Biochemist: The target is a BppU N-terminal domain-containing protein from Rhizobiaceae.

Target sequence: MFEARFEQVSNRADWVQPFEIVDDDTGETITDFTGVEVTIEVREQGSSYARLSASIDNGKITDLGNGVLEWQFPRSDMTGLCSGSYEIGVTIERDDLTTQYLIGIVPIVDGIVSI

Starting binder: MKILKVEPGKIYVEYDGGRYVARGYRSKSGENLNVQVALVDENGEIDLDSWLVILRFNPNAPEEEFEPYEFTEEELREILERAKKRYREYRARQ

Here is the predicted structure of the unmutated complex.
């Protein structure tokens, strides 16, 4: 059993990650999010409770243009997280369908104050 | 395009005057793909602030586990051309 992995992030720093979503039917990046909601959730492995949640609606996913999205969690959100492995999932709401997709594991590590 | 190094789960590539690392994960069904690309500096170190995540998935397919994905040369060229365009766009916006 294998899971996709992301680079580790510090629980003492902002987490800013650009990403794109490619429509499998067209092979093109989705660039128009009218009527589309995207949500990124981060939770402890085995938990059903999201420790972090970013969406277009709550403002923690920003549309940078030309199909590039960016999830953002300020340091104040990150400092509440214990070090460990976390699951990242995406939920897409489009055309009255909601799908959720586990996209990988991110190690969250303890930040050193002087770094 | 020139392959510089292959590590478990990562491929380092020189493409069009730039250096990159790419890694990919594909769902067992093949319906979903998680591609990650970053810039690599002159010392061979990954620029950790440059990671770009490209997600392809069928919205009608449920959650699946991923496996490491081996890129063909053609797929790598396409991915790197896309990433190069995005890095150019990022610089222009900052």

Structural biologist: All structures and binding effects here are computed, and only experiments could confirm them.

Biochemist: The first candidate is K10E+Y25R. Binder Lys10 grazes target Glu7, and Tyr25 rests on the target's Phe2 and Ala4. What happens?

Structural biologist: Predicted affinity is lower. Binder Arg25 keeps both contacts and hydrogen-bonds to the target's Glu3 backbone, while Glu10 makes no lasting contact. Binder Phe66 loses target Tyr101, but the cause is unclear.

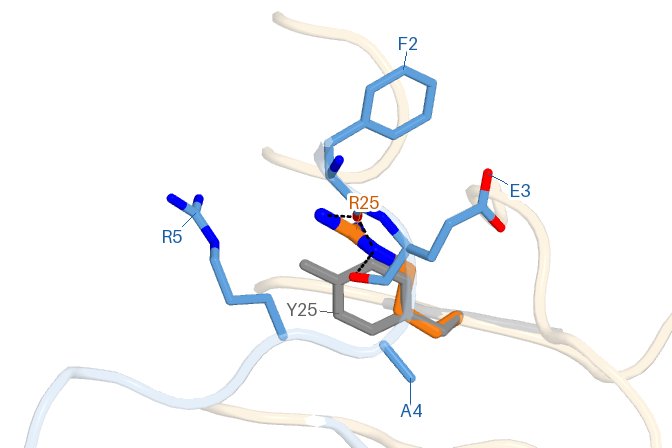
Y25R near target Phe2, Glu3, Ala4 and Arg5, with the old side chain gray, the new one orange and target residues blue. In every panel, a dashed line is a polar contact in that particular model; a bond that most other predictions lack is treated as absent in the text.

Biochemist: What about N34L+Q36V+E89S? Binder Asn34 and Gln36 hydrogen-bond to the target backbone at Ile103 and Arg5, respectively. Gln36 also touches target Phe6, and Glu89 brushes target Asn66.

Structural biologist: The predicted effect is strongly negative, with no reliable binding arrangement. Leucine and valine side chains cannot hydrogen-bond, so the target backbone may be left without partners.

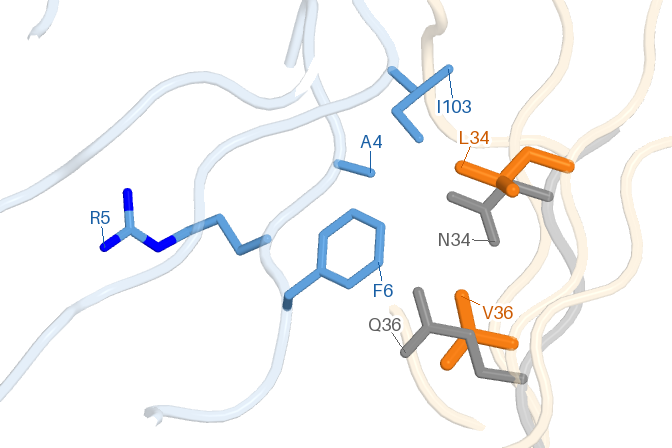
N34L+Q36V beside target Ala4, Arg5, Phe6 and Ile103.

Biochemist: In N32S+R56L+F66E, binder Asn32 starts against target Tyr101, Arg56 against target Val22 and Asp24, and Phe66 against target Ala4, Tyr101 and Ile103.

Structural biologist: Predicted affinity drops. Binder Ser32 makes only glancing contacts, Leu56 retains target Val22, and Glu66 merely skims target Phe2. A charge probably suits the hydrophobic site of Phe66 poorly.

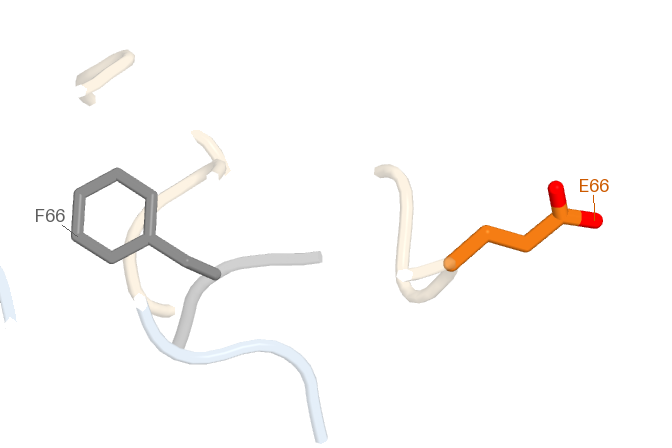
F66E, with the old binder laid onto the new pose and no target residue close enough to draw.

Biochemist: And N32S+R56F+F57E? Binder Phe57 lies against the target's Ile21, Ile92 and Tyr101.

Structural biologist: Predicted affinity is essentially unchanged. Binder Ser32 grazes target Tyr101, and Phe56 holds target Val22. Glu57 keeps the ring's contacts, adding backbone bonds to target Val22 and Asp24 and a salt bridge to target Arg94, which may offset its charge. The starting design remains the baseline.

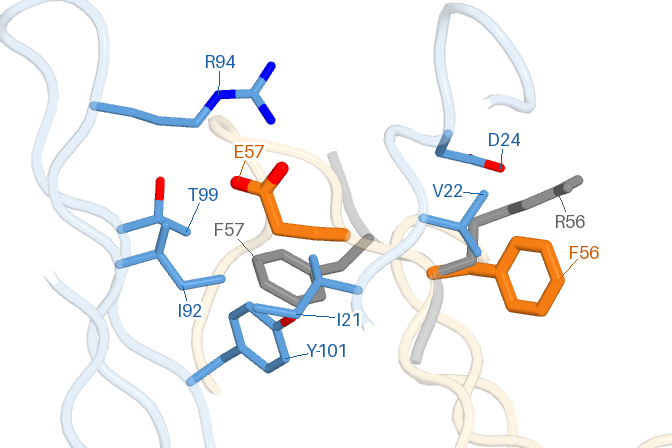
R56F+F57E among target Ile21, Val22, Asp24, Ile92, Arg94, Thr99 and Tyr101.

Biochemist: Next is L55Q+F57Y+E65R. Binder Leu55 pairs its backbone with target Glu20 and Val22 while touching target Ile103. Binder Glu65 meets target Met1.

Structural biologist: Predicted affinity falls sharply, and the binder cannot be placed with confidence. A polar amide against target Ile103 is a plausible cause, though the other swaps could contribute.

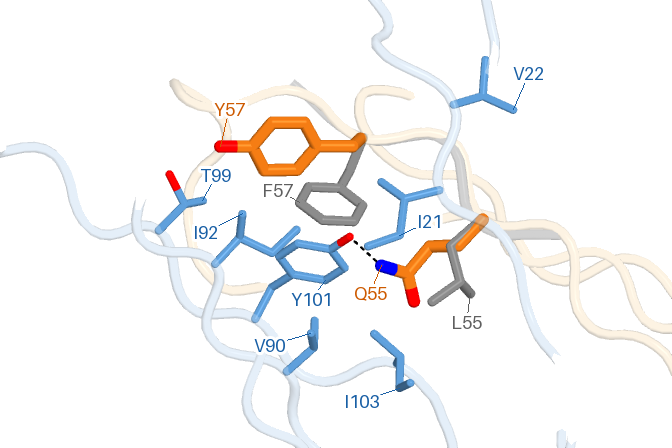
L55Q+F57Y near target Ile21, Val22, Val90, Ile92, Tyr101 and Ile103.

Biochemist: How about R56Y+E64D? Binder Arg56 contacts target Val22 and Asp24, and Glu64 just reaches target Leu102.

Structural biologist: The predicted effect is positive, making this the baseline. Binder Tyr56 sits on target Val22, Asp64 has no persistent partner, and Phe57 gains a backbone bond to target Asp24. Longer strand pairing might help, although that bond also appears in candidates that do not improve.

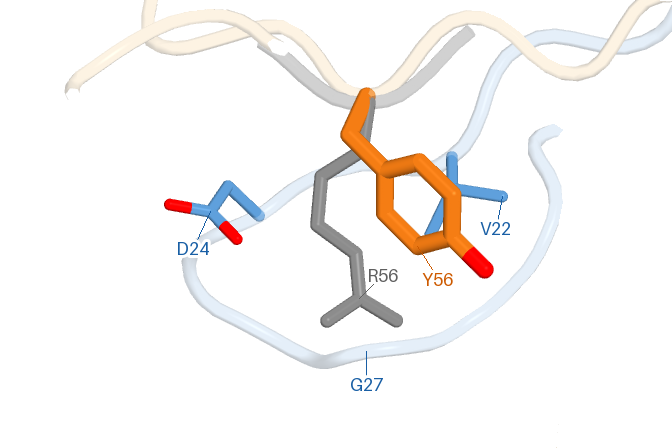
R56Y beside target Val22, Asp24 and Gly27.

Biochemist: Then G24I+L48P+R82Q. Binder Gly24 has no regular partner, and Leu48 touches target Glu7. Arg82, on the binder's helix, salt-bridges to target Glu20 and hydrogen-bonds to target Gly27 and Thr29.

Structural biologist: Predicted affinity is much higher, and all three carry forward. None of the new residues holds a contact, but binder Leu52 gains target Phe19 and Glu20, and Asp64 pairs its backbone with target Leu102. The binder may seat its strands better, through which swap I cannot say.

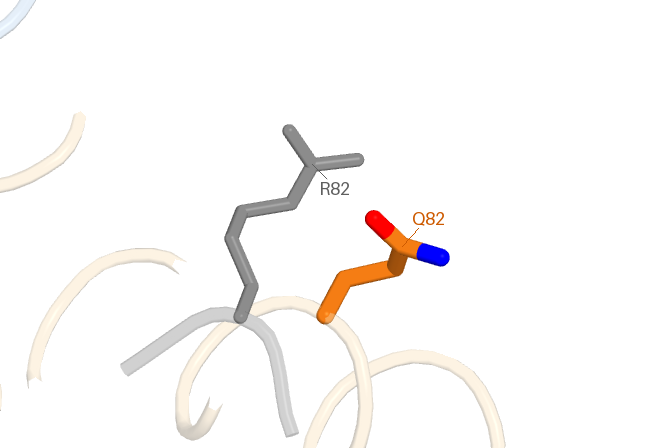
R82Q, with the old binder laid onto the new pose and no target residue near enough to show.

Biochemist: What does Q36E+D64E+P68E do? Binder Gln36 bonds to the target's Arg5 backbone, Asp64 pairs with target Leu102, and Pro68 grazes target Glu3.

Structural biologist: It has a large negative predicted effect. Binder Glu68 meets target Phe2, but Glu64 loses the pairing, and Glu36 bonds to the target's Glu7 backbone instead of Arg5. Glutamate lacks glutamine's hydrogen-bond donor, which may matter here.

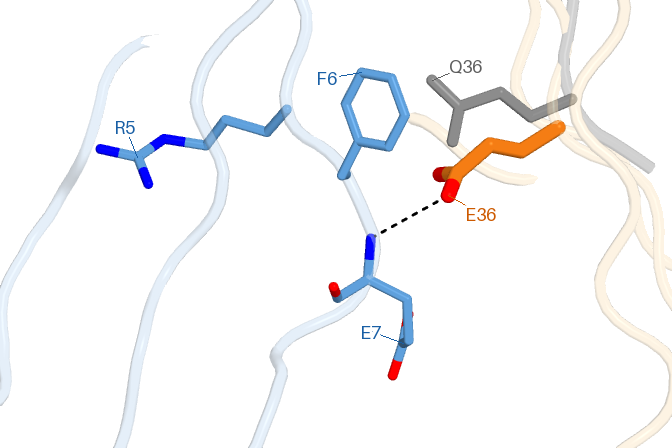
Q36E beside target Arg5, Phe6 and Glu7.

Biochemist: Y25N+Y56W+Y90R replaces three binder tyrosines. Tyr25 touches target Ala4 and bonds to the target's Arg5 backbone, Tyr56 covers target Val22, and Tyr90 meets target Pro18 and Val68.

Structural biologist: Predicted affinity is far lower, and no dependable complex emerges. Losing the rings at binder positions 25 and 90 could strip away hydrophobic contact, but no swap is isolated.

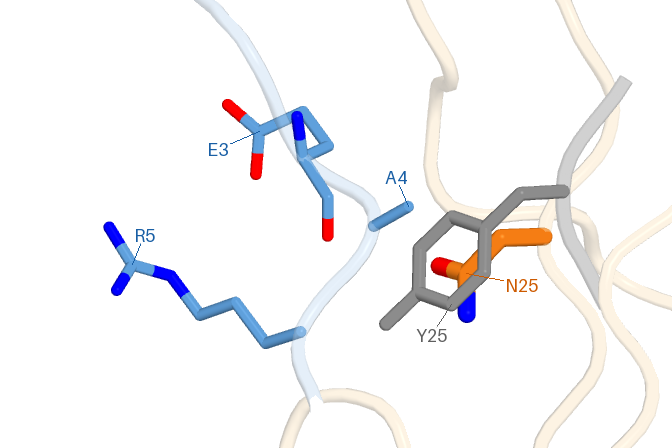
Y25N near target Glu3, Ala4 and Arg5.

Biochemist: And E65M+R86W? Binder Glu65 touches target Met1 and Leu102, near the like-charged target Glu3. Binder Arg86 touches target Val22 and hydrogen-bonds to target Gly27 and Thr29.

Structural biologist: Here the predicted effect is negative. Binder Met65 keeps only target Met1, and Trp86 moves to target Pro18, Leu64 and Val68. Binder Asp64 loses its backbone pairing, perhaps outweighing any relief from repulsion.

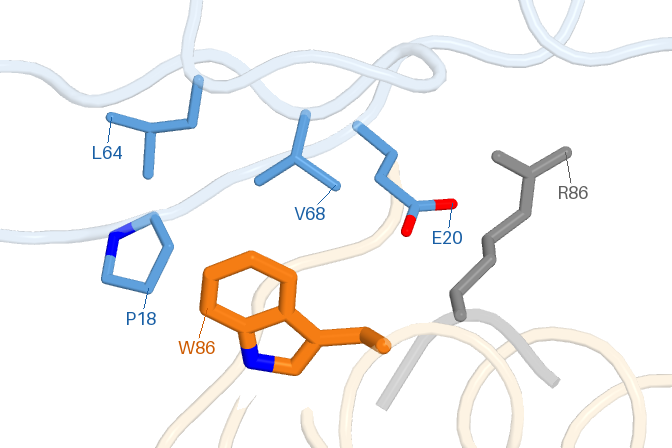
R86W with target Pro18, Glu20, Leu64 and Val68, the old binder laid onto the new pose.

Biochemist: Consider L33A+L52Y+D64E. Binder Leu33 makes no stable target contact, Leu52 lies along target Pro18, Phe19 and Glu20, and Asp64 pairs with target Leu102.

Structural biologist: Predicted affinity goes down. Binder Ala33 remains uninvolved, and Tyr52 adds a hydrogen bond to target Glu20. However, Glu64 again loses the pairing, hinting that the shorter aspartate fits better.

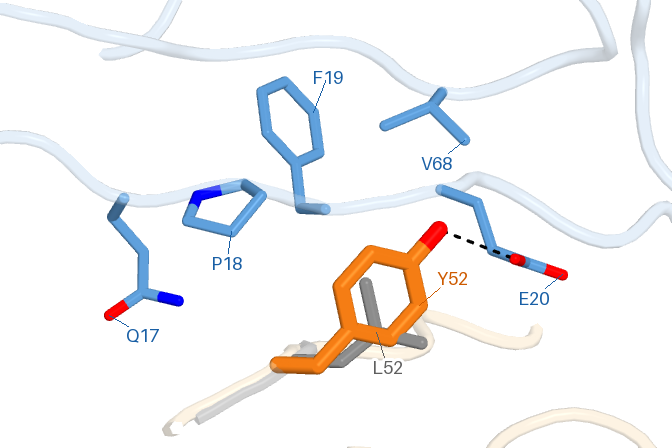
L52Y among target Gln17, Pro18, Phe19, Glu20 and Val68.

Biochemist: What of N32P+L55E+Y56F? Binder Asn32 touches target Tyr101, Leu55 target Ile103, and Tyr56 target Val22.

Structural biologist: The predicted effect is heavily negative, leaving the docking uncertain. Glutamate brings charge to a hydrophobic spot, and proline could distort the binder's strand.

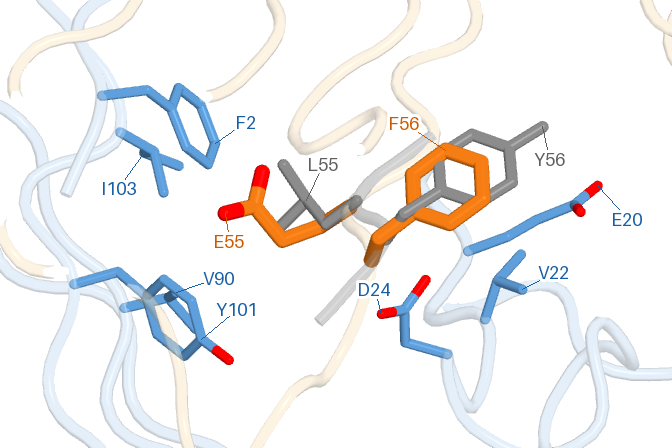
L55E+Y56F near target Glu20, Val22, Asp24, Tyr101 and Ile103.

Biochemist: Now N32G+P68E+R86K. Binder Asn32 is against target Tyr101, Pro68 skims target Glu3, and Arg86 reaches target Val22, Gly27 and Thr29.

Structural biologist: Predicted affinity rises, so this becomes the baseline. Binder Gly32 brushes target Asp24, and Lys86 keeps target Val22 and Thr29. Glu68, with the backbone NH that proline lacks, pairs with target Phe2, while binder Pro62 and Asp64 pair with target Gln100. Extended pairing probably helps, though P68E also appears in an earlier candidate that fares poorly.

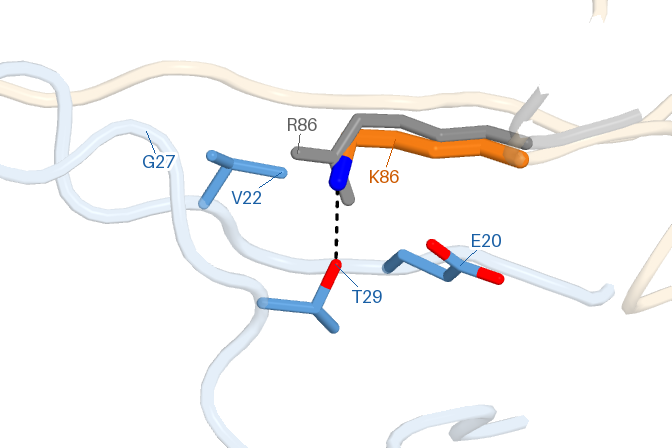
R86K beside target Glu20, Val22, Gly27 and Thr29.

Biochemist: In R23N+P62D+F66D, binder Arg23 begins salt-bridged to target Glu7, and Pro62 paired with target Gln100. Phe66 pairs with target Ala4 and Leu102 and touches target Tyr101 and Ile103.

Structural biologist: Predicted affinity is much lower. Binder Asn23 trades the salt bridge for a bond to the target's Arg5 backbone, and neither aspartate holds a contact. That binder strand appears to come loose.

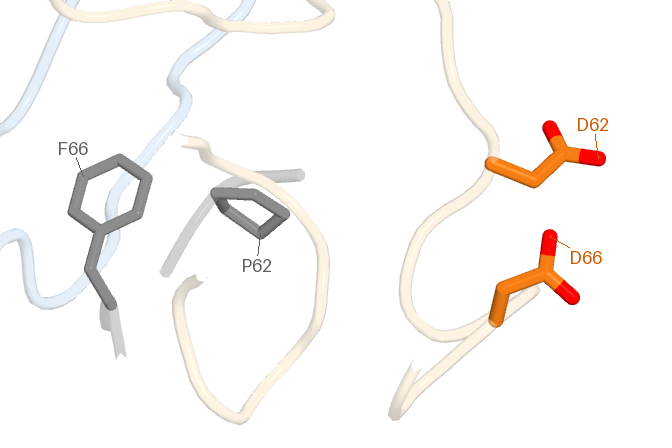
P62D+F66D, with the old binder laid onto the new pose and no target residue within drawing range.

Biochemist: And L55N+F66E? Both original binder residues touch target Ile103 and pair with the target's backbone.

Structural biologist: The predicted effect is severely negative, with no trustworthy placement. Polar replacements probably leave that hydrophobic patch poorly covered.

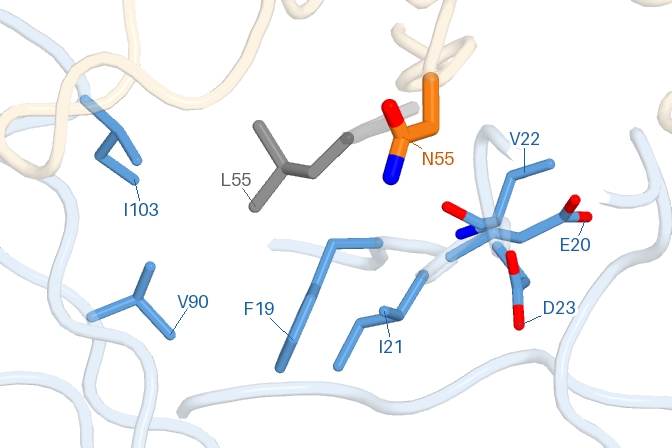
L55N near target Phe19, Ile21, Val22, Val90 and Ile103, the variant laid onto the earlier design's pose.

Biochemist: Take Q36E+W51F+F66E. Besides binder Gln36 and Phe66, it changes Trp51, which touches target Glu7 and bonds through its backbone to target Gln17.

Structural biologist: Predicted affinity plunges, and the complex is too uncertain to read. Both glutamates recur from unfavorable candidates, so W51F cannot be judged separately.

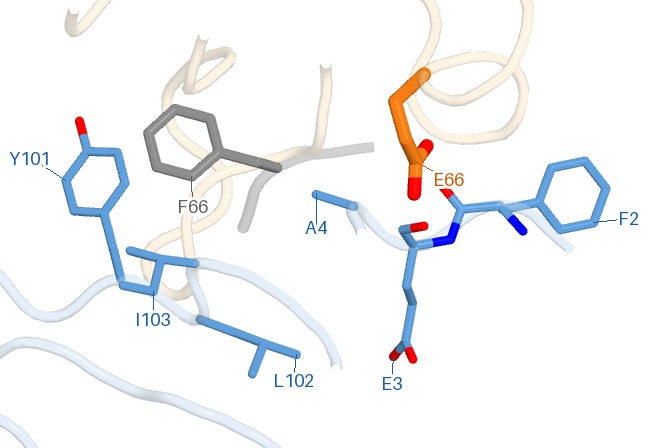
F66E near target Ala4, Tyr101, Leu102 and Ile103, the variant laid onto the earlier design's pose.

Biochemist: What about Y56V+A61S? Binder Tyr56 now touches target Val22 and Asp24, and Ala61 grazes target Thr99 and Tyr101.

Structural biologist: The predicted effect is neutral, so the baseline stays. Binder Val56 keeps both contacts, suggesting a ring is unnecessary. Ser61 adds a backbone bond to target Tyr101 without evident benefit.

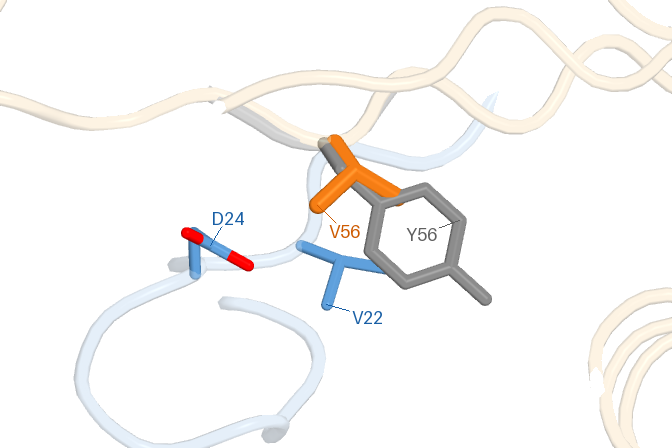
Y56V beside target Val22 and Asp24.

Biochemist: And I46H+F66Y? Binder Ile46 has no consistent target contact, while Phe66 lies against target Tyr101 and Ile103.

Structural biologist: Predicted affinity holds level, and neither swap is kept. Binder His46 hydrogen-bonds to target Glu7. Tyr66 preserves the contacts and backbone pairing, presumably because the ring remains.

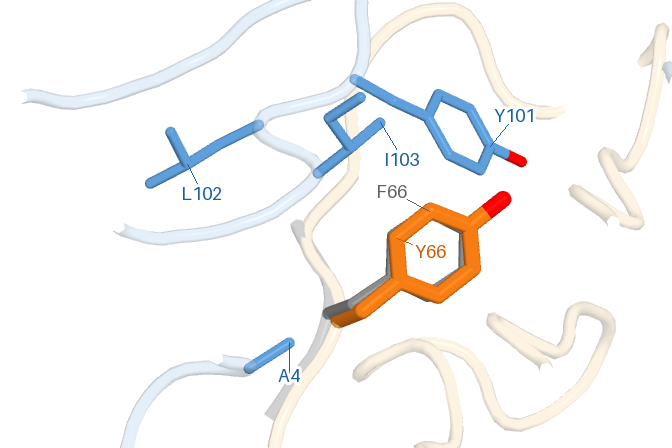
F66Y among target Ala4, Tyr101, Leu102 and Ile103.

Biochemist: Then Q36H+Y56F. Binder Gln36 engages target Arg5 and Phe6, and Tyr56 target Val22 and Asp24.

Structural biologist: That gives lower predicted affinity. Binder Phe56 keeps its contacts, whereas His36 touches target Phe6 but loses the Arg5 backbone bond, making it the likelier cause.

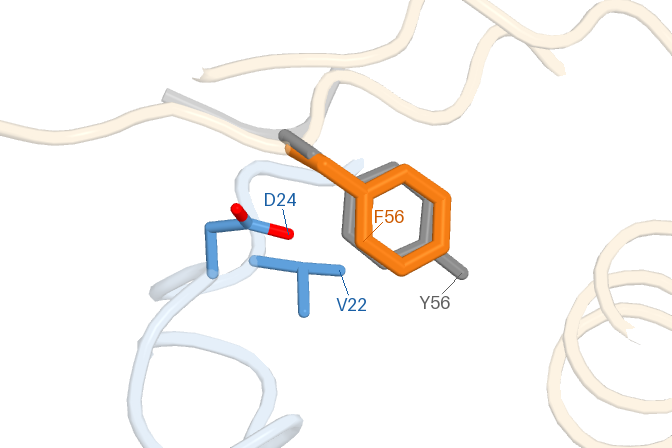
Y56F next to target Val22 and Asp24.

Biochemist: Which design comes out best?

Structural biologist: The one combining R56Y+E64D, G24I+L48P+R82Q and N32G+P68E+R86K. Its predicted affinity is far higher than at the start, and its interface is confidently modelled.

Final binder: MKILKVEPGKIYVEYDGGRYVARIYRSKSGEGLNVQVALVDENGEIDPDSWLVILYFNPNAPEDEFEEYEFTEEELREILEQAKKKYREYRARQ

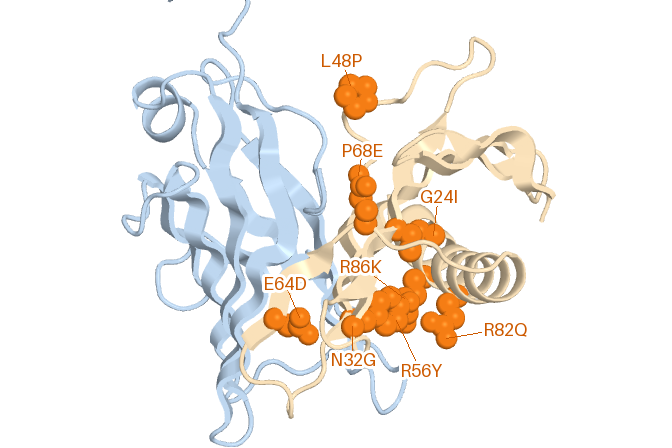
The final complex, with the target pale blue, the binder pale orange and side chains that differ from the start as orange spheres.

Biochemist: So what does this target want?

Structural biologist: The predictions favor backbone pairing along two binder stretches. Val53, Leu55 and Phe57 pair along the target from Pro18 to Asp24. Binder Pro62, Asp64, Phe66 and Glu68 pair with target Gln100, Leu102, Ala4 and Phe2.

For binder side chains, they favor hydrophobic leucine at 55 and an aromatic ring at 66, both against target Ile103, with the amides of Asn34 and Gln36 bonding to the target backbone. Binder Arg23 answers target Glu7, and Tyr25 and Tyr90 cover small hydrophobic patches. Position 56 accepts tyrosine or valine, and 86 suits lysine or arginine.

They argue against polar residues at binder position 55, acids at 66, replacing Gln36 and lengthening Asp64. Since every candidate combines swaps, these preferences remain inferences.